The binder, a nanobody, covered a patch of β-strands and neighboring loops on a ricin B lectin domain-containing protein from Kitasatospora. Aromatic and aliphatic side chains shared this surface with charged residues and a glycine-rich turn.

Target: MTRRTGFGRLLTAAGAVTALTVSLALTSTGSASAASDFLGNLRSNATNQCLANDGGGSGNGTLAIQWSCNGNNDQLWTFENTGGGAYEIVNNWGKCLEAPGWTTTAGAQLGQWDCLGNANQVWYIDNYMTADAWKMRFRNKNSNLCVSVQGGSSANRTPIIQWYCNDADDQRWHTA

Starting nanobody: EVQLVESGGGLVQAGGSLRLSCVASGITFSTSIIAWYRQPPGNERDWVATIDGSTTDYADSVKGRFTVSRDNAKNTLYLQMNSLEPEDTATYYCWDIKGDIWGQGTLVTVSS

Here is the predicted structure of the unmutated complex.
Amino acid sequence: MTRRTGFGRLLTAAGAVTALTVSLALTSTGSASAASDFLGNLRSNATNQCLANDGGGSGNGTLAIQWSCNGNNDQLWTFENTGGGAYEIVNNWGKCLEAPGWTTTAGAQLGQWDCLGNANQVWYIDNYMTADAWKMRFRNKNSNLCVSVQGGSSANRTPIIQWYCNDADDQRWHTA
Amino acid sequence: EVQLVESGGGLVQAGGSLRLSCVASGITFSTSIIAWYRQPPGNERDWVATIDGSTTDYADSVKGRFTVSRDNAKNTLYLQMNSLEPEDTATYYCWDIKGDIWGQGTLVTVSS
């Protein structure tokens, strides 16, 4: 039984010819949704560190943190379109960034959970550009609060929270 | 190299129409999620429309007046804008959401 994942970086056939021309019409991961849509890291404009999950965990309820960027599954994110300019923000474990328990509390730490389509897991992307810099802000459909680095801190393991939306760089994100 | 290039902007009277184009190179539009955003003077960029496969979606402010479509053979996205209003004045951008690639924009000015 083979799991198909999306077209992330996948293995070439074992040690066979280096690719080449057999134009891999390619294969090698089941892409139902998240895997086919990799964006990579989401980096804070304030700290240039990554949206991550504590301990790299894959379980429901793992809290969202800021961490030095790496290639681990908890730091590889994609957007799944839900309509209306709003998206699920899904990591490579297949989990959605969410405001846990439908909380509307400013300062509450975000986490990951199975993608359920619920408003606490759906984010508007409020974009603007100054001088060619990308500045995405993710605003929760349920709470109307924005994904933020707590206190603008550059420390590893700094909580990622929801907070009143503003123009600060600790609420702005770019892909990398 | 991935590039998106918008064109078709200009000055038009209220009630008029324009068709914007977004031509892509280096990506396959048929498998991408592409959106139109606009930036009114002095304001943040607003979402206008998204095309995802065969599914299209529109901001309420443009629904019924704007139509997004895609020509995969030409790797081109179109935004047909009808019944233009002065509030539609903005620089219009196309965005490949998954690749985080924006075009440079095309200015639309709607005069009253």

Residues are numbered sequentially along each chain, not by an antibody scheme. All structures and outcomes here were computed rather than measured, and remain unverified predictions. Each mutant was built on and compared with the running best, initially the starting nanobody.

## Mutant 1: W95Y

W95Y was predicted to impair binding severely. In the binder's CDR3, W95 had rested against target I125 and M136. The tyrosine mutant had no reliable docked structure, so perhaps a smaller, more polar ring covered this hydrophobic patch poorly.

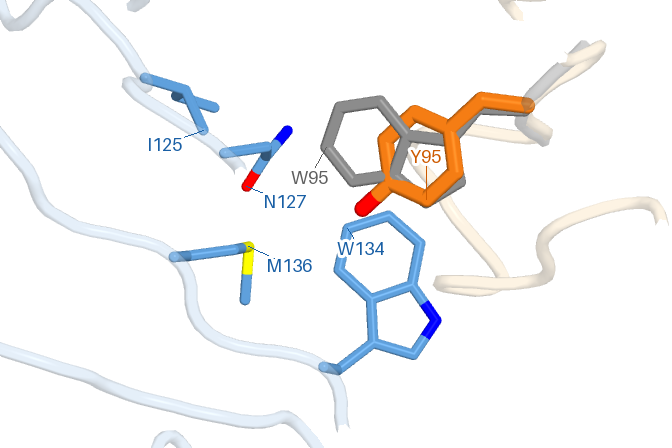
W95Y on the earlier pose near target I125, W134 and M136, with the old side chain gray, the new one orange and target residues blue. Each close-up shows one of several predicted models, with close polar atoms joined by dashes; only those that persist from model to model count as bonds in the text.

## Mutant 2: K98D

K98D was strongly disfavored by the calculation. K98, in CDR3, had formed a salt bridge with target D37 and a hydrogen bond to the backbone of target F79. The mutant could not be placed confidently; aspartate would presumably turn that attraction into repulsion.

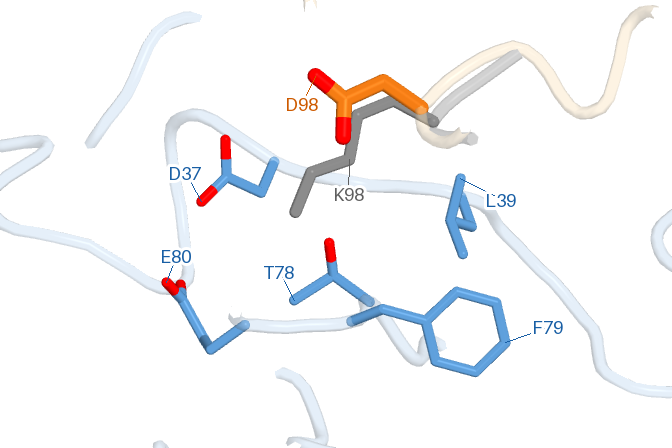
K98D on the earlier pose, near target D37, F79 and E80.

## Mutant 3: G99N

G99N left predicted binding about the same. The CDR3 glycine had made no steady contact, and asparagine only grazed target F38. Elsewhere, binder R45 lost its backbone hydrogen bond with target N127. The mutation was not kept.

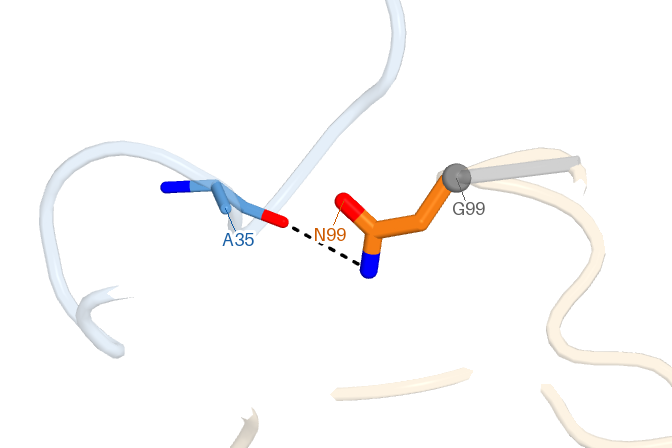
G99N near target A35, with the old binder laid onto the new pose.

## Mutant 4: K98V

K98V made the nanobody much less likely to bind, by the model. Its position on the target became uncertain. Valine brought no negative charge, so losing lysine's reach and its salt bridge to target D37 seemed damaging enough without any repulsion.

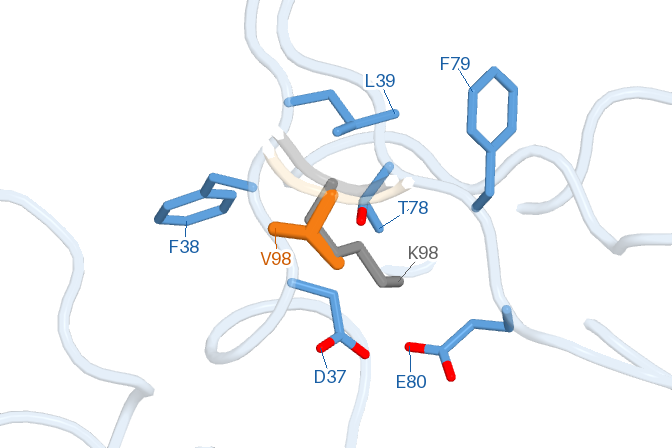
K98V on the earlier pose, near target D37, F79 and E80.

## Mutant 5: W95F

For W95F, the predicted effect was strongly negative. No dependable pose emerged. Phenylalanine lacks tyrosine's hydroxyl, so polarity alone could not explain mutant 1, and target I125 and M136 appeared to need more than a single ring.

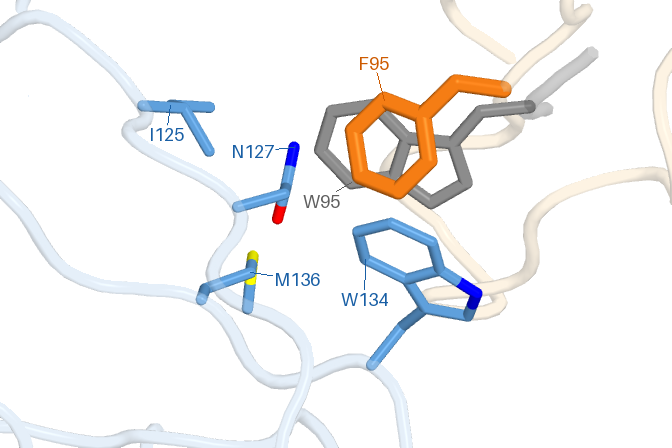
W95F near target I125, W134 and M136.

## Mutant 6: D57N

D57N was predicted to weaken binding greatly. D57, in CDR2, had lain against target G83 and hydrogen-bonded to the backbone of G84. Asparagine is similar in shape but gave no settled pose, possibly because a carboxylate accepts a backbone hydrogen bond better than a neutral amide does.

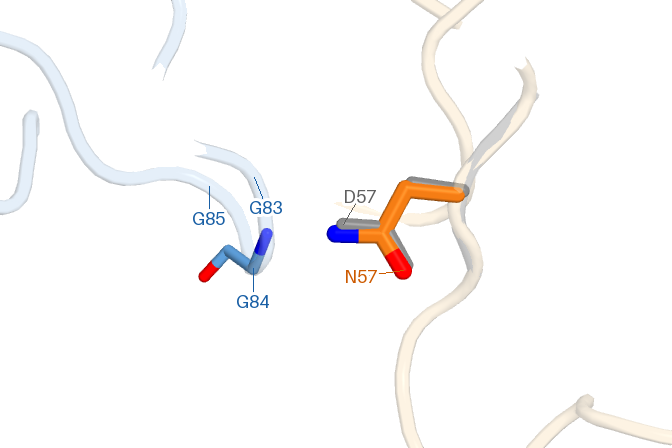
D57N on the earlier pose, beside target G83, G84 and G85.

## Mutant 7: T50V

The calculation strongly disfavored T50V. This CDR2 threonine had only brushed target N81 and Y87, yet replacing its hydroxyl with a methyl left the docking uncertain. Such light contacts did not explain the result.

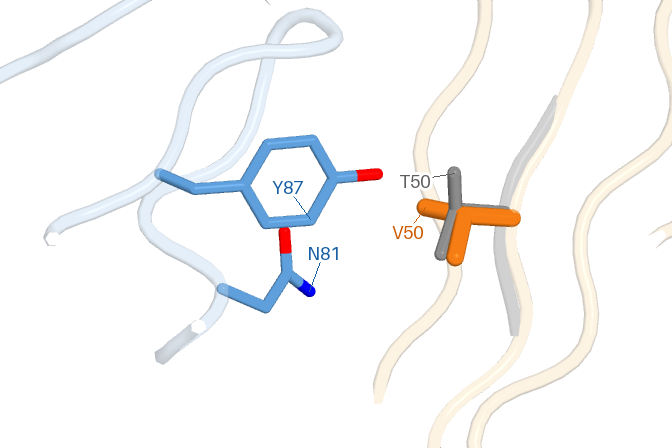
T50V on the earlier pose, near target N81 and Y87.

## Mutant 8: D52R

With D52R, binding became far less likely, by the model. D52, in CDR2, had hydrogen-bonded to target N81. The mutant found no convincing pose, and a long, positive arginine was probably a poor substitute for that short acceptor.

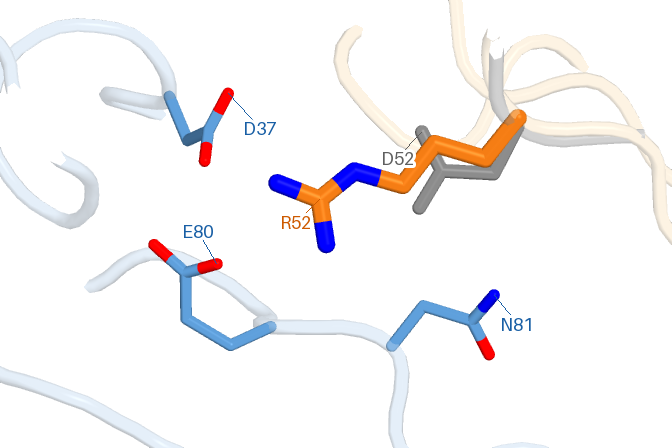
D52R on the earlier pose, near target D37, E80 and N81.

## Mutant 9: W95M

W95M had a large negative predicted effect. The complex could not be modelled with confidence. Methionine is hydrophobic and flexible, but apparently could not replace the broad, flat face that tryptophan offered target I125 and M136.

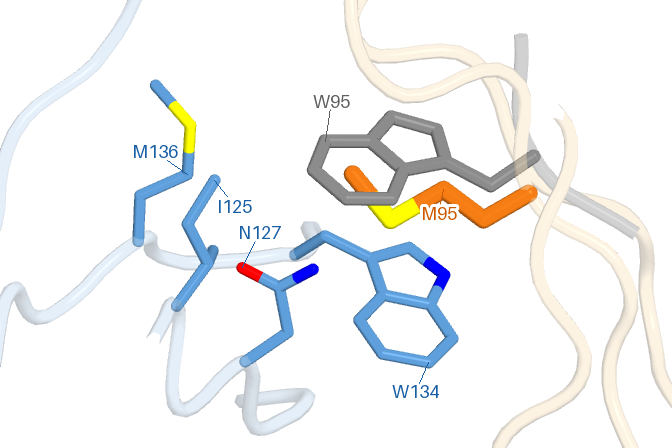
W95M near target I125, W134 and M136.

## Mutant 10: W95Y/D100K

W95Y/D100K was predicted to impair binding heavily. Besides W95, it replaced a CDR3 aspartate that had touched and hydrogen-bonded to target T175, and no reliable pose resulted. W95Y alone had fared similarly, so lysine offered no rescue, but its own effect remained unknown.

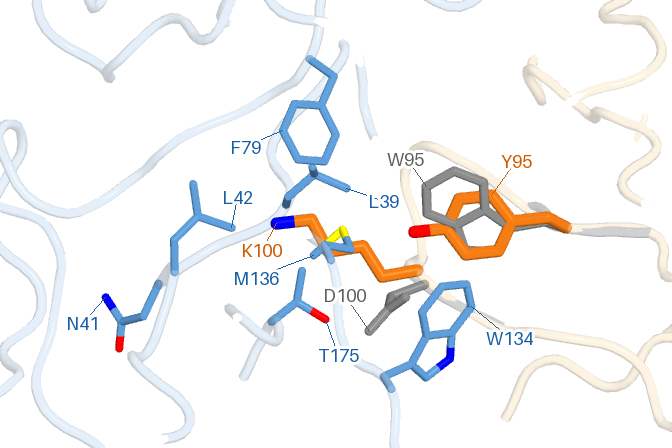
W95Y/D100K on the earlier pose, near target F79, W134, M136 and T175.

## Mutant 11: D57L/I97F

D57L/I97F was heavily disfavored by the calculation. Leucine could not reproduce the hydrogen bond from D57 to target G84, and phenylalanine may have crowded target F79 and Y87, where CDR3 residue I97 had sat. The pose was unresolved, and the two effects could not be separated.

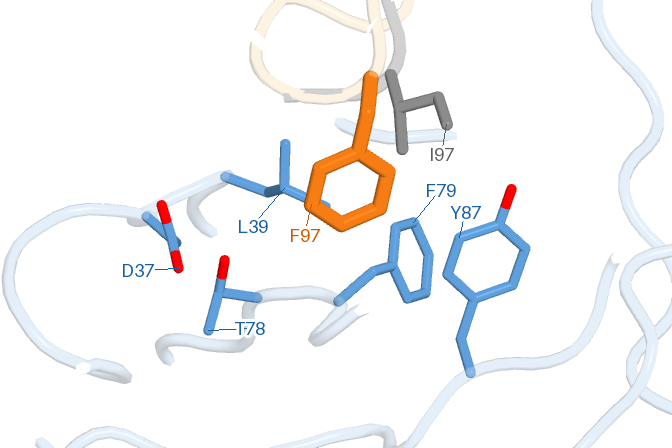
I97F on the earlier pose, near target F79 and Y87.

## Mutant 12: W95L

W95L was predicted to impair binding. The drop was smaller than for the earlier replacements of W95, although the pose was again unreliable. Leucine, too, probably offered target I125 and M136 too little surface.

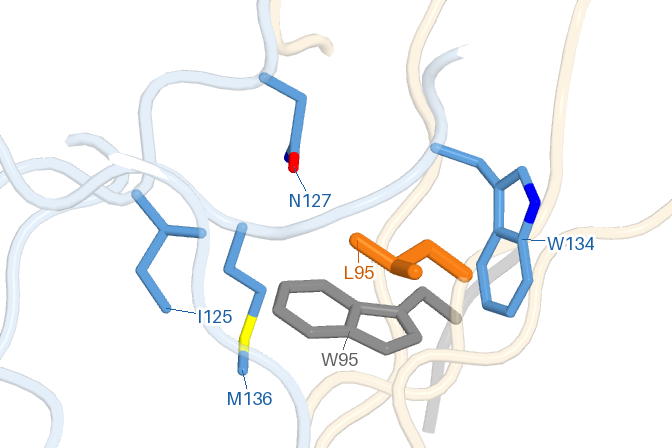
W95L near target I125, W134 and M136.

## Mutant 13: G99L

G99L was predicted to improve binding. Where glycine had lacked a steady partner, leucine lay along target loop residues A35, S36 and D37. The pose shifted, and binder W95 gained contact with target F79. Leucine seemed to fill space that asparagine had hardly used, and this mutant became the running best.

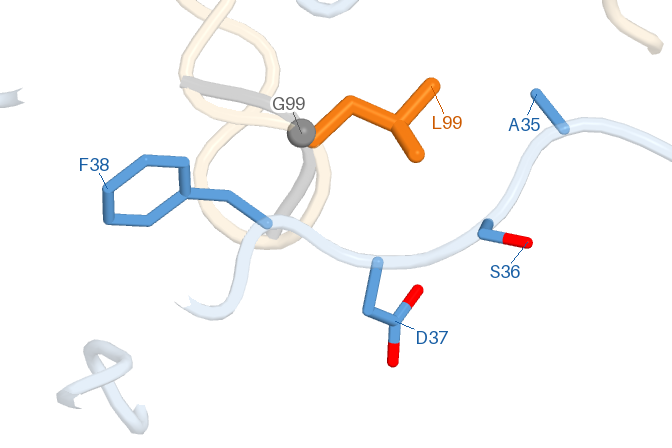
G99L beside target A35, S36, D37 and F38, with the old binder laid onto the new pose.

## Mutant 14: D100V

D100V, added to G99L, made the nanobody more likely to bind, by the model. Aspartate had contacted target F38 and T175, hydrogen-bonding to the latter. Valine instead nestled against target F38, F79 and M136, as the pose shifted again and binder W95 lost contact with F79. These nonpolar neighbors probably suited valine better than a charged group. The running best now carried G99L/D100V.

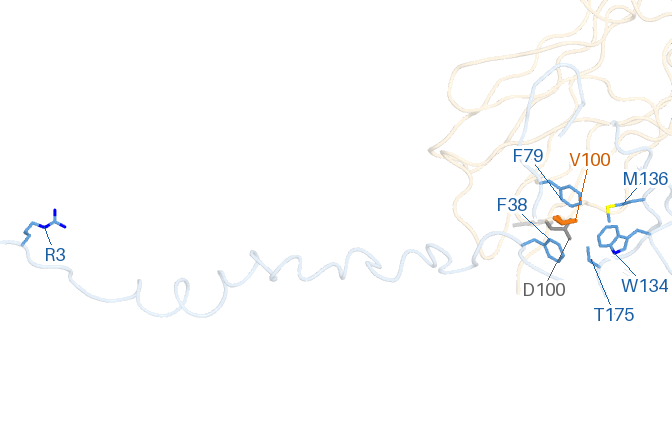
D100V near target F38, F79, M136 and T175.

## Mutant 15: D52R

D52R, now on the G99L/D100V background, had a strongly negative predicted effect. D52 had still been hydrogen-bonded to target N81, and arginine again left no trustworthy pose. The altered CDR3 apparently could not compensate for this change in CDR2.

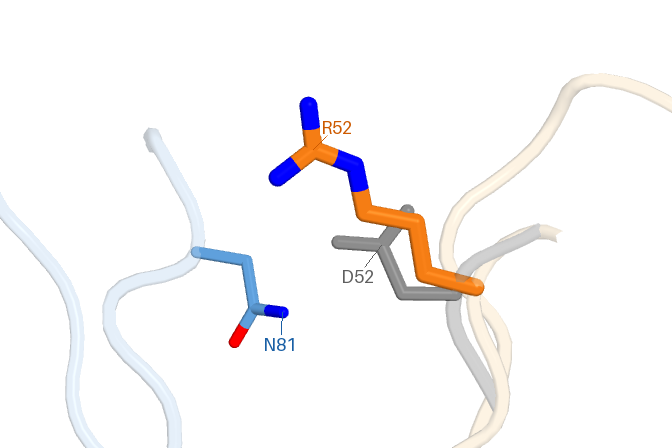
D52R on the earlier pose, near target N81.

## Mutant 16: L99I

L99I was disfavored by the calculation. Leucine had sat firmly against target A35, S36 and D37, whereas isoleucine merely skimmed S36, D37 and F38. Binder R45 gained a hydrogen bond to the backbone of target N127, but W95 lost contact with target Y87. The side chains are isomers, so branching nearer the backbone probably fitted this loop less well. Leucine stayed.

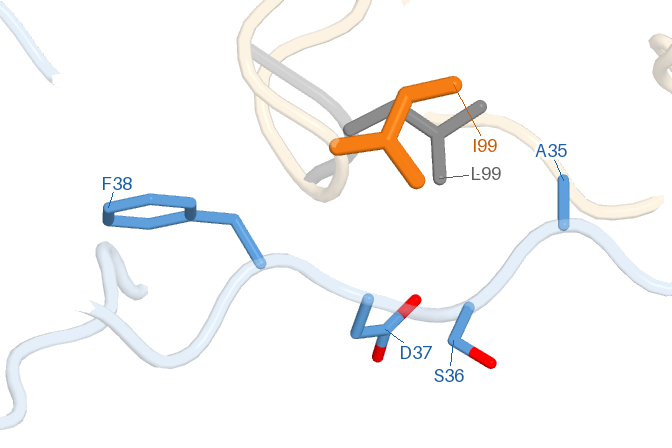
L99I beside target A35, S36, D37 and F38.

## Mutant 17: I27V/I97V

For I27V/I97V, the predicted effect was positive. In CDR1, I27 had only grazed target S31 and A35, and valine made no steady contact. In CDR3, V97 leaned on target Y87 just as I97 had. These contacts did not explain the gain, and neither mutation was tested alone. Both entered the running best.

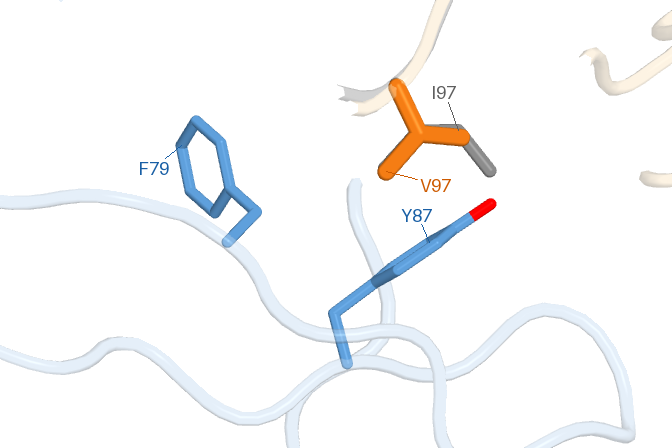
I97V near target F79 and Y87, with the old binder laid onto the new pose.

## Mutant 18: D57E/W95H

D57E/W95H was much less likely to bind, by the model. D57 had hydrogen-bonded to the backbone of target G84, while W95 had rested on target Y87 and I125. Glutamate kept the charge but added length, and histidine offered a smaller, more polar ring. Either or both could have caused the loss of a well-defined pose, and neither was kept.

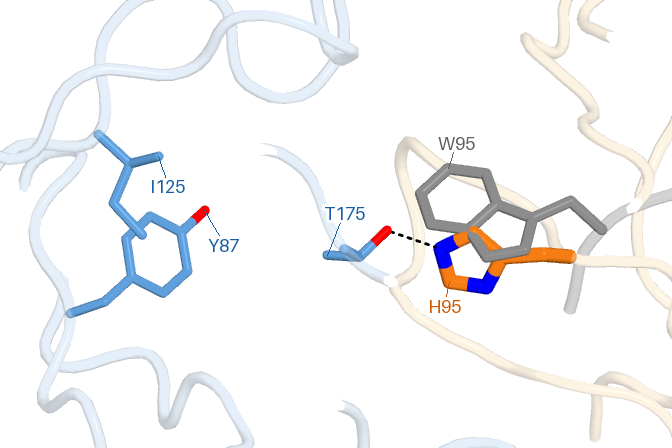
W95H near target Y87, I125 and T175.

## What the predictions favored

The overall best was mutant 17, carrying I27V/I97V/G99L/D100V. It was predicted to bind far better than the starting nanobody, with moderate confidence in its interface.

Final nanobody: EVQLVESGGGLVQAGGSLRLSCVASGVTFSTSIIAWYRQPPGNERDWVATIDGSTTDYADSVKGRFTVSRDNAKNTLYLQMNSLEPEDTATYYCWDVKLVIWGQGTLVTVSS

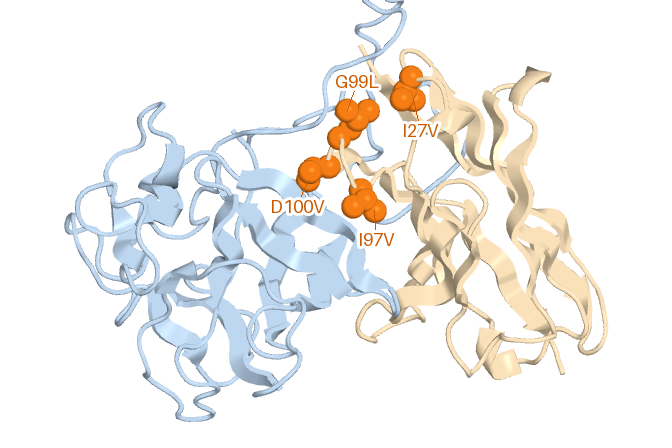
The final complex, with the target pale blue, the binder pale orange and side chains that differ from the start as orange spheres.

In CDR3, the predictions favored tryptophan at 95, against target Y87 and I125, with a compact aliphatic residue at 97 beside Y87. They favored lysine at 98, which in the final model touched target D37, hydrogen-bonded to T78, F38 and F79, and formed a salt bridge with E80. Leucine suited position 99, along target A35 to D37, and valine suited position 100, among target F38, F79, M136 and T175.

In CDR2, the calculation preferred short acidic side chains at 52 and 57, facing target N81 and the G84 backbone, and threonine at 50. The framework also contributed, although it was never mutated: binder E44 paired with target R137, W47 covered target G84 and G85, and R45 and W102 lay against target N127 and W134.

The predictions argued against smaller residues at binder position 95, losing the lysine at 98, isoleucine at 99 and arginine at 52. Even the conservative swaps T50V and D57N were changes to avoid.